Designing a minibinder against calpastatin

The surface of calpastatin that our binder covered was a patch of helices and loops, with methionine, proline, leucine and aromatic side chains lying among polar and charged ones. The binder was a helical protein of 82 residues. All the structures and binding effects here were predicted by computation, and none was measured.

The target sequence was: MPPTDPFSLERFVMAQTPLLDTALAELRQGRKQSHWMWFVFPQARGLGSSSTARFYGLRSLDEARAYLAHPLLKARLEQATQTVLALGAIDLHALFGSPDDKKFLSSMSLFALASPTTDTPFHQALERWNKGRPDEATLRFLGQPPPTA

The starting binder was: SEDEEEREIRERLLRELKRLLRRVRRQRFASEREYEEFVRIVRRLLEYLRDEDKEEFWDLFMQAVEAMQERLQRKRREEAEQ

Predicted starting complex, target first:
């Protein structure tokens, strides 16, 4: 019997499977060139207005936690994040362009907040590029208190 | 020429993707074989894709993922109920 998928996470598996190798290769080369941001680095739903953003945006912290509980999706997200981290202290704008550089940080914010521990690649990305803080738009969307100043 | 051959390959692959999408939309269910065909076509298209085809490709890709997801999930649910 196939597992229950109450958040329809299969949409991510299906979109990622033909594209992930291309996405990882572009990341390793230091320049994103293809349209994979929303499936590879998911973000909170309210942060984008496109049909892609509405289809792939995560609606709640519970959905993001379910994403991290999915073995394949967790492994793919961590692999993609570690691939970015392996580039060192690069300029995210050079890698992702605008606004995907901010989308990457929004994704790291969402999954850092969804993680039960603080020793994750998502926290490492925030430490390196966002002063260790989740972004305010993600916190507001999720109903979380703003970070202390 | 090689540019014309590559263009013909891209055009054929885009037609294959369009036919797959139409077939999946007409069916009540989709099989894992149809998903495997989708993955194969997309991977080959990514090797040949040029700027002038990107908008059409991404639109077809998104439509195909949505249609495929609905039909595969429907098949899996009905198989689980048997």
């Amino acid at each position: 019997m196939p597992p229950t998928d109450p958040f329809s996470l299969e949409r991510f598996v299906m979109a990622q499977t033909p594209l992930l190798d291309t996405a990882l290769a572009e990341l390793r080369q230091g320049r994103k060139q293809s349209h994979w941001m929303w499936f590879v680095f998911p973000q909170a739903r309210g942060l984008g207005s496109s049909s892609t953003a509405r289809f792939y945006g995560l609606r709640s912290l519970d959905e993001a936690r379910a994403y991290l509980a999915h073995p394949l999706l967790k492994a793919r997200l961590e692999q993609a994040t570690q691939t970015v981290l392996a580039l060192g202290a690069i300029d995210l704008h050079a890698l992702f362009g605008s606004p995907d550089d901010k989308k990457f940080l929004s994704s790291m914010s969402l999954f850092a907040l969804a993680s039960p521990t603080t020793d994750t690649p998502f926290h490492q990305a925030l430490e390196r590029w966002n002063k260790g803080r989740p972004d305010e738009a993600t916190l507001r969307f999720l109903g979380q208190p703003p970070p202390t100043a | 020429s090689e540019d014309e051959e590559e263009r013909e390959i891209r055009e054929r692959l885009l037609r294959e993707l369009k036919r797959l999408l139409r077939r999946v939309r007409r069916q009540r269910f989709a099989s894992e074989r149809e998903y495997e065909e989708f993955v194969r076509i997309v991977r080959r298209l990514l090797e040949y894709l040029r700027d002038e085809d990107k908008e059409e490709f991404w639109d077809l890709f998104m439509q195909a993922v949505e249609a495929m997801q609905e039909r595969l999930q429907r098949k899996r649910r009905e198989e689980a109920e048997q």

The binder's second helix lay against target residues M14, T17, P18 and L19, while its third reached from the target's S34 and H35 across to E10. Each mutant was made from the template, meaning the best design so far, and a substitution was carried forward only if it improved the prediction.

For R76N, in the third helix, the model indicated impaired binding. Arginine had formed a salt bridge with the target's E10, whereas the shorter, neutral asparagine found no lasting partner. The binder's Q69 also lost touch with target M14.

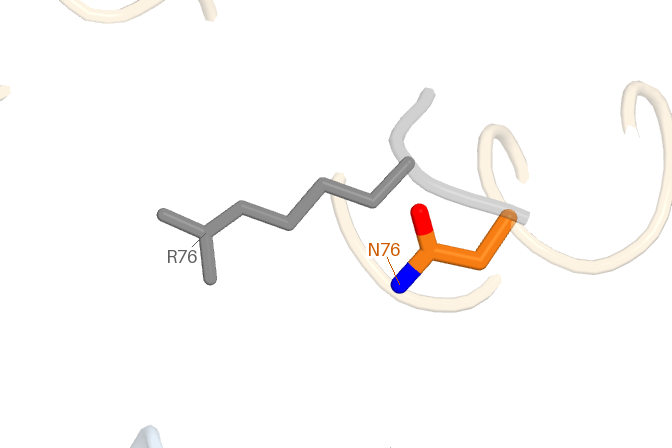
R76N is shown with the old binder laid onto the new pose, the old side chain gray and the new one orange; target residues, blue in close-ups, are too distant to appear. Throughout, dashed lines are the polar contacts of just the one model drawn; a bond that most other predictions lack is treated as absent in the text.

Incorporating V39M in the second helix was predicted to reduce affinity sharply. Valine had rested against the target's P18, and with methionine the binder could not be placed reliably. The longer chain may have been hard to accommodate, but there were no trustworthy contacts to confirm that.

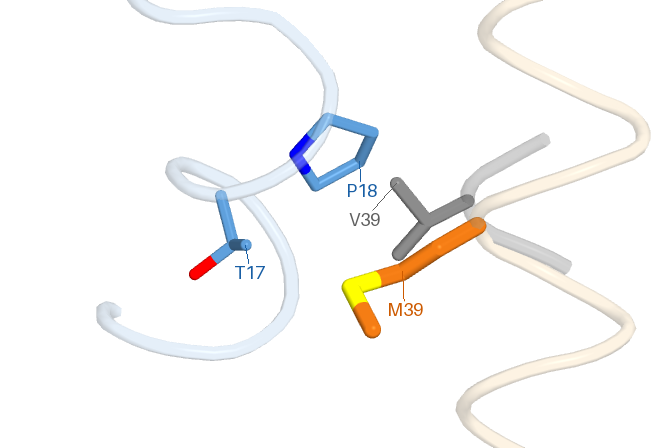
V39M is shown with target residues T17 and P18.

The computed consequence of F61L was greatly weakened binding. From the third helix, the phenylalanine ring had nestled among the target's A15, P18, L19 and F39. The mutant had no dependable bound arrangement, perhaps because leucine was too small to span that hydrophobic group.

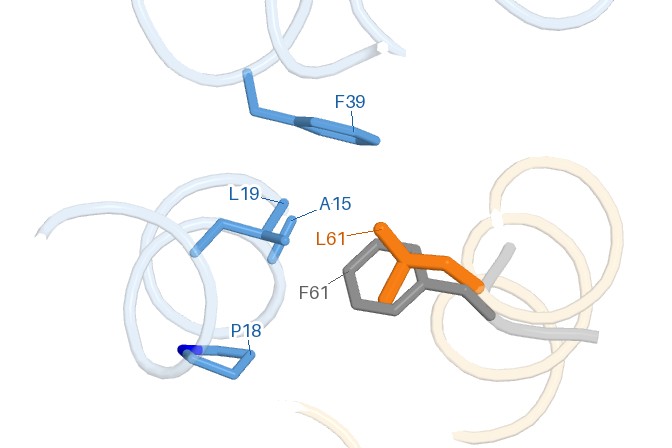
F61L is shown with target residues A15, P18, L19 and F39.

The Y35S mutant was modelled as binding less strongly than the template. This second-helix tyrosine had leaned on the target's M14 and hydrogen-bonded to both the M14 backbone and T17. Serine kept a hydroxyl but apparently lacked the reach to use it. Contacts shifted elsewhere too, and the salt bridge from binder R76 to target E10 disappeared.

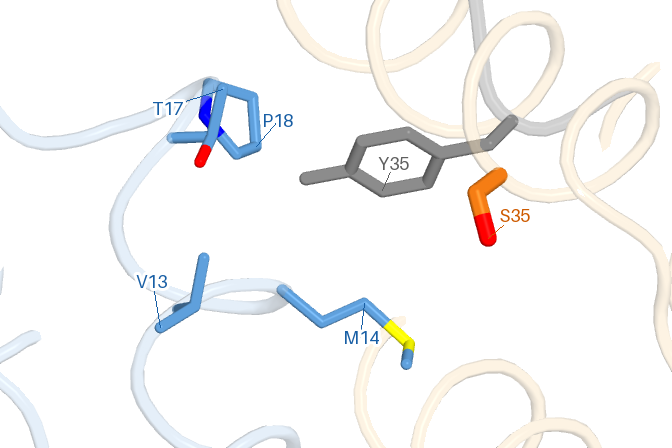
Y35S is shown with target residues V13, M14, T17 and P18.

For M68L, in the third helix, the model indicated improved binding. Methionine had lain against the target's M14, which leucine only grazed. Meanwhile binder V65 gained contact with M14 and binder Q69 with target F55, although Y35's hydrogen bond to target T17 and the salt bridge to target E10 were lost. Leucine may have let the helix settle better, but these mixed changes gave no clear explanation. This mutant became the template.

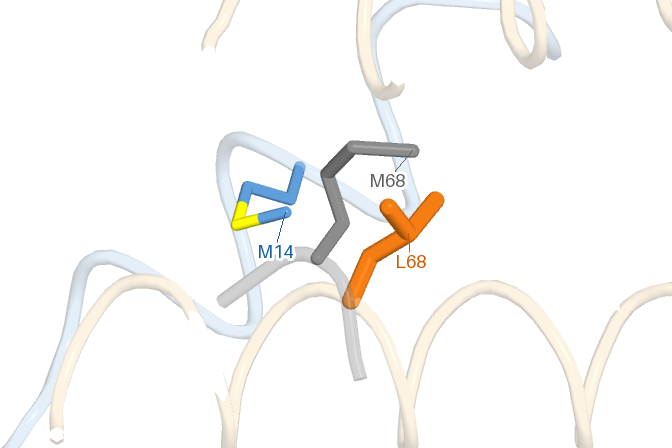
M68L is shown with target residue M14.

Incorporating R43T in the second helix was expected to reduce affinity substantially. Arginine had hydrogen-bonded to the backbone of the target's T17 and rested on P18. Threonine merely brushed P18 and was probably too short to reach that backbone. The binder's F61 lost its contact with P18 as well.

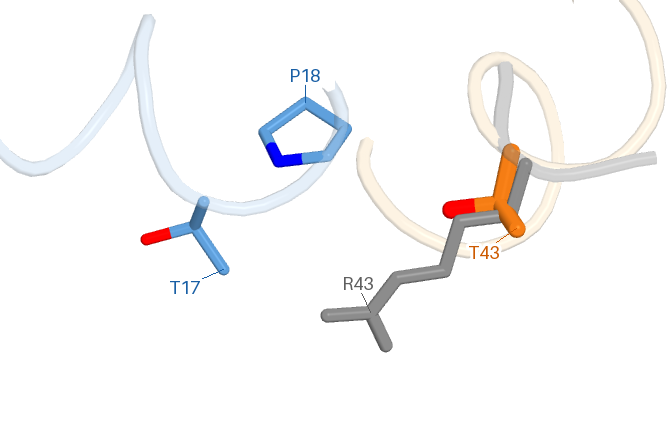
R43T is shown with target residues T17 and P18.

The predicted consequence of Y35E was much weaker binding. Glutamate still touched the target's M14, but it gave up tyrosine's hydrogen bond to that residue's backbone and brought a negative charge near the target's E10. Repulsion plausibly added to the cost of the missing bond.

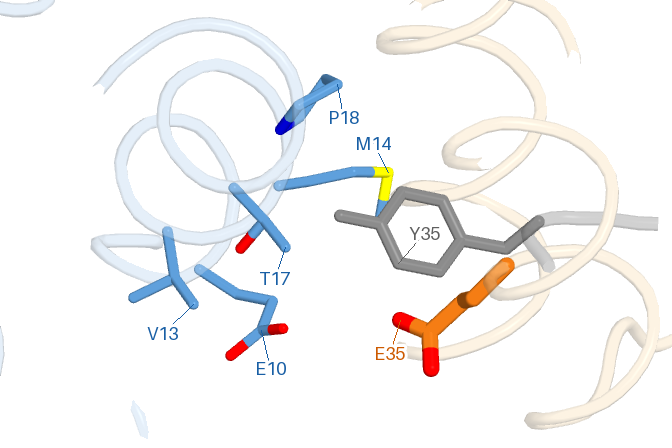
Y35E is shown with target residues E10, V13, M14, T17 and P18.

The L46W mutant was computed to bind less strongly than the template. Leucine, in the second helix, had touched the target's L19, and tryptophan extended that contact to T22 and S34. However, the binder's M62, V65 and Q69 lost their respective contacts with target Y56, M14 and F55. The bulky ring seemed to gain local contact at the expense of the neighbouring helix.

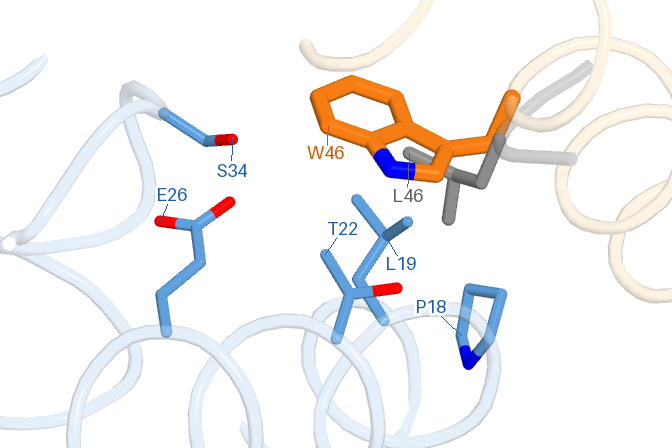
L46W is shown with target residues P18, L19, T22, E26 and S34.

For W58F, in the third helix, the model returned improved binding. Phenylalanine met the target's L19, S34 and H35 just as tryptophan had, while binder V39 eased away from target P18. The smaller ring may have fitted these loops more comfortably, though the contacts alone did not account for the gain. W58F joined M68L in the template.

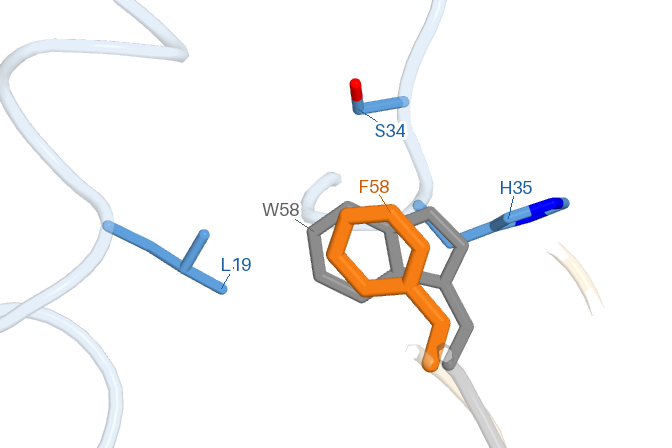
W58F is shown with target residues L19, S34 and H35.

Incorporating Q69F, farther along that helix, was predicted to boost affinity. Glutamine had lain against the target's R11 and M14. Phenylalanine kept both and also reached S8, E10 and F55. A broad ring probably suited the methionine, the aromatic neighbour and the carbon stems of the charged side chains. This substitution was carried forward too.

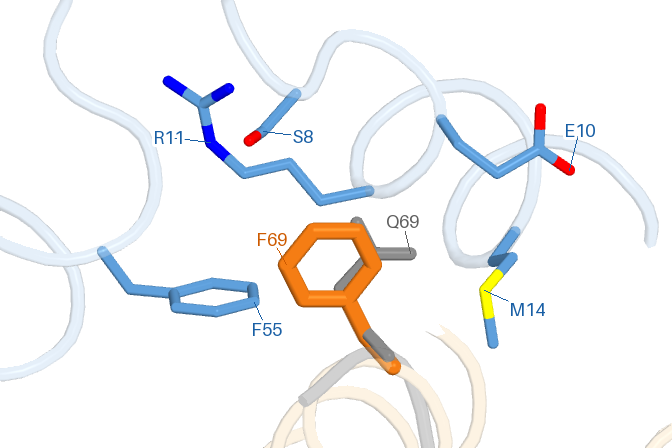
Q69F is shown with target residues S8, E10, R11, M14 and F55.

The modelled consequence of F29R was essentially preserved binding. This position lay in a binder loop, where neither side chain engaged the target consistently, which probably explained why so different a residue mattered so little. The template kept F29.

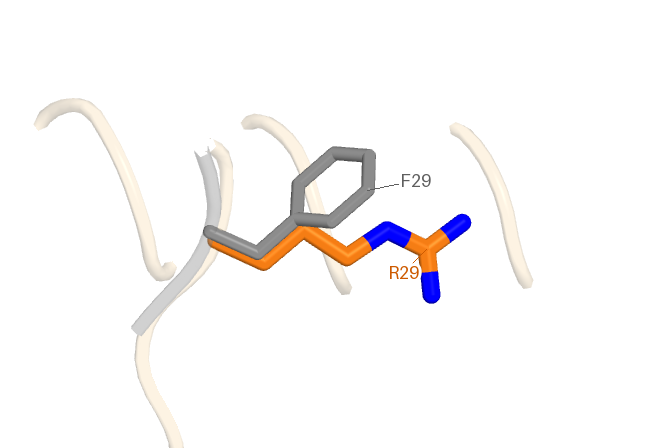
F29R is shown with no target residue near enough to be drawn.

The R43M mutant was predicted to bind far less strongly than the template. Arginine had donated a hydrogen bond to the backbone of target T17, which methionine's side chain cannot do, and no reliable complex emerged. Taken with the threonine result, this suggested that the position needed both length and a donor at the tip.

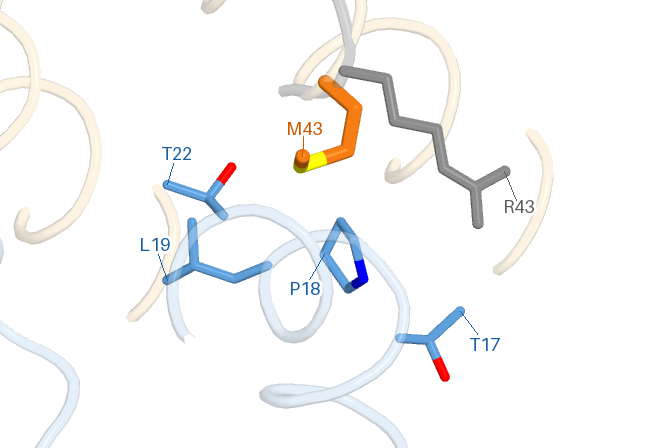
R43M is shown laid onto the earlier design's pose, with target residues T17, P18, L19 and T22.

For F69L, the model gave impaired binding. Leucine retained the target's E10, R11 and M14 but no longer reached S8 or F55. Binder M62 also parted from target F39, and binder V65 from target A15. Hydrophobic character without the ring's breadth seemed insufficient.

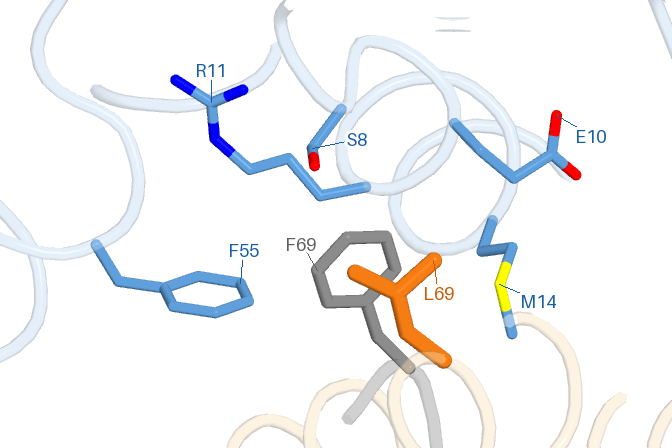
F69L is shown with target residues S8, E10, R11, M14 and F55.

Incorporating V39I was expected to leave affinity about the same. Valine by now only skimmed the target's P18, and isoleucine made similarly faint contact with T17 and P18. Its compact, branched shape may have been tolerated where methionine's was not. Valine stayed in the template.

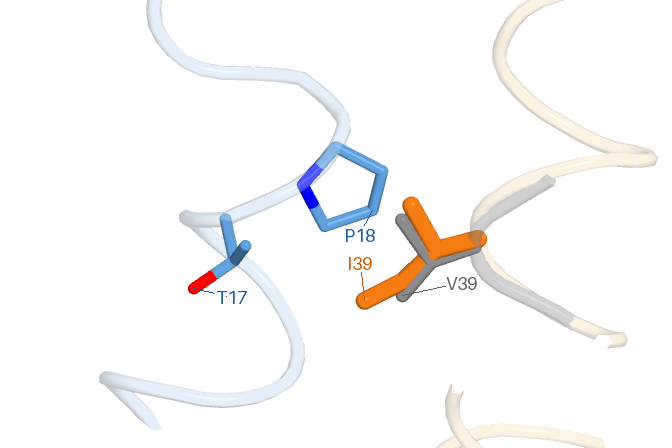
V39I is shown with target residues T17 and P18.

The computed consequence of F58V was severely weakened binding. Valine kept the target's H35 and picked up W38, but let go of L19 and S34. A new contact between binder K54 and target H35 apparently could not replace a ring spanning those loops.

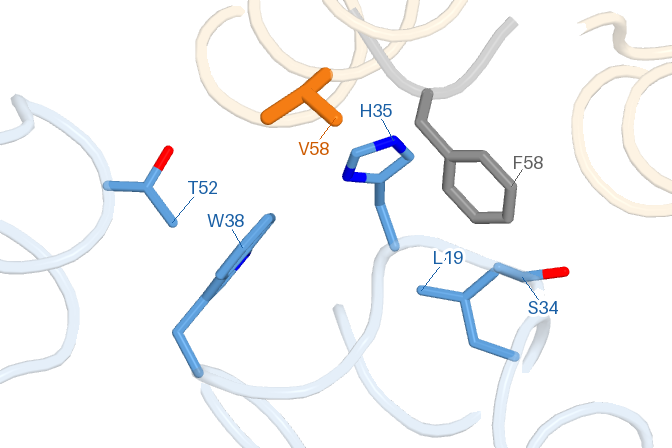
F58V is shown with target residues L19, S34, H35, W38 and T52.

The F69R mutant was modelled as binding much less strongly than the template. Like leucine, arginine touched the target's E10, R11 and M14 and missed S8 and F55. Binder F58 also slipped off target L19 and S34, and binder Q73 lost a hydrogen bond to target S8, although binder Y35 regained its bond to target T17. A positive charge beside the target's R11 may have unsettled the helix's fit.

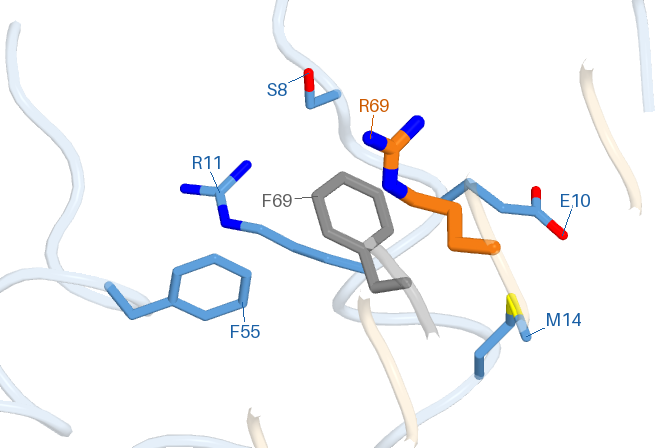
F69R is shown with target residues S8, E10, R11, M14 and F55.

The best design overall therefore carried M68L, W58F and Q69F, and it was predicted to bind far better than the starting binder, with a confidently modelled interface.

Its sequence was: SEDEEEREIRERLLRELKRLLRRVRRQRFASEREYEEFVRIVRRLLEYLRDEDKEEFFDLFMQAVEALFERLQRKRREEAEQ

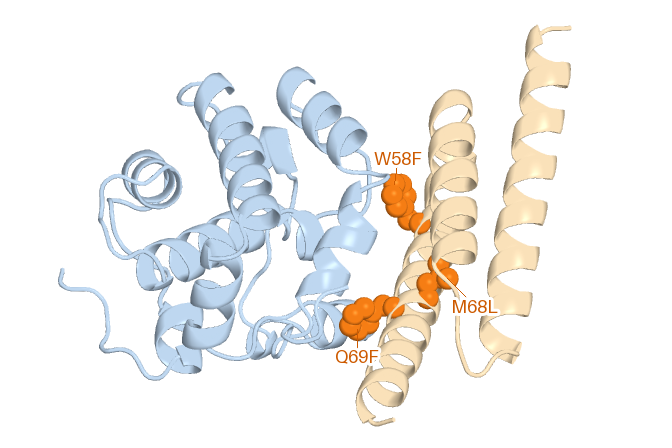
The whole final complex is shown with the target pale blue, the binder pale orange and the side chains that differ from the start as orange spheres.

So what did this target want from a binder? The predictions favored phenylalanines along the binder's third helix: F58 against the target's L19, S34 and H35, F61 among its A15, P18, L19 and F39, and F69 across its patch around M14 and F55. On the second helix they favored long hydrogen-bond donors, with Y35 reaching the target backbone at M14 and R43 reaching it at T17. Around these, they preferred leucine at binder positions 46 and 68, and valine or isoleucine at 39.

The predictions argued against trading the binder's interface rings for smaller aliphatic side chains, removing its backbone-binding donors, or putting methionine at 39 or tryptophan at 46. They also disfavored a negative charge near the target's E10 and a positive one beside its R11. Arginine beat asparagine at binder position 76 in the starting design, though its salt bridge did not persist. Throughout, the fit of a side chain appeared to matter more than how much of the target it touched.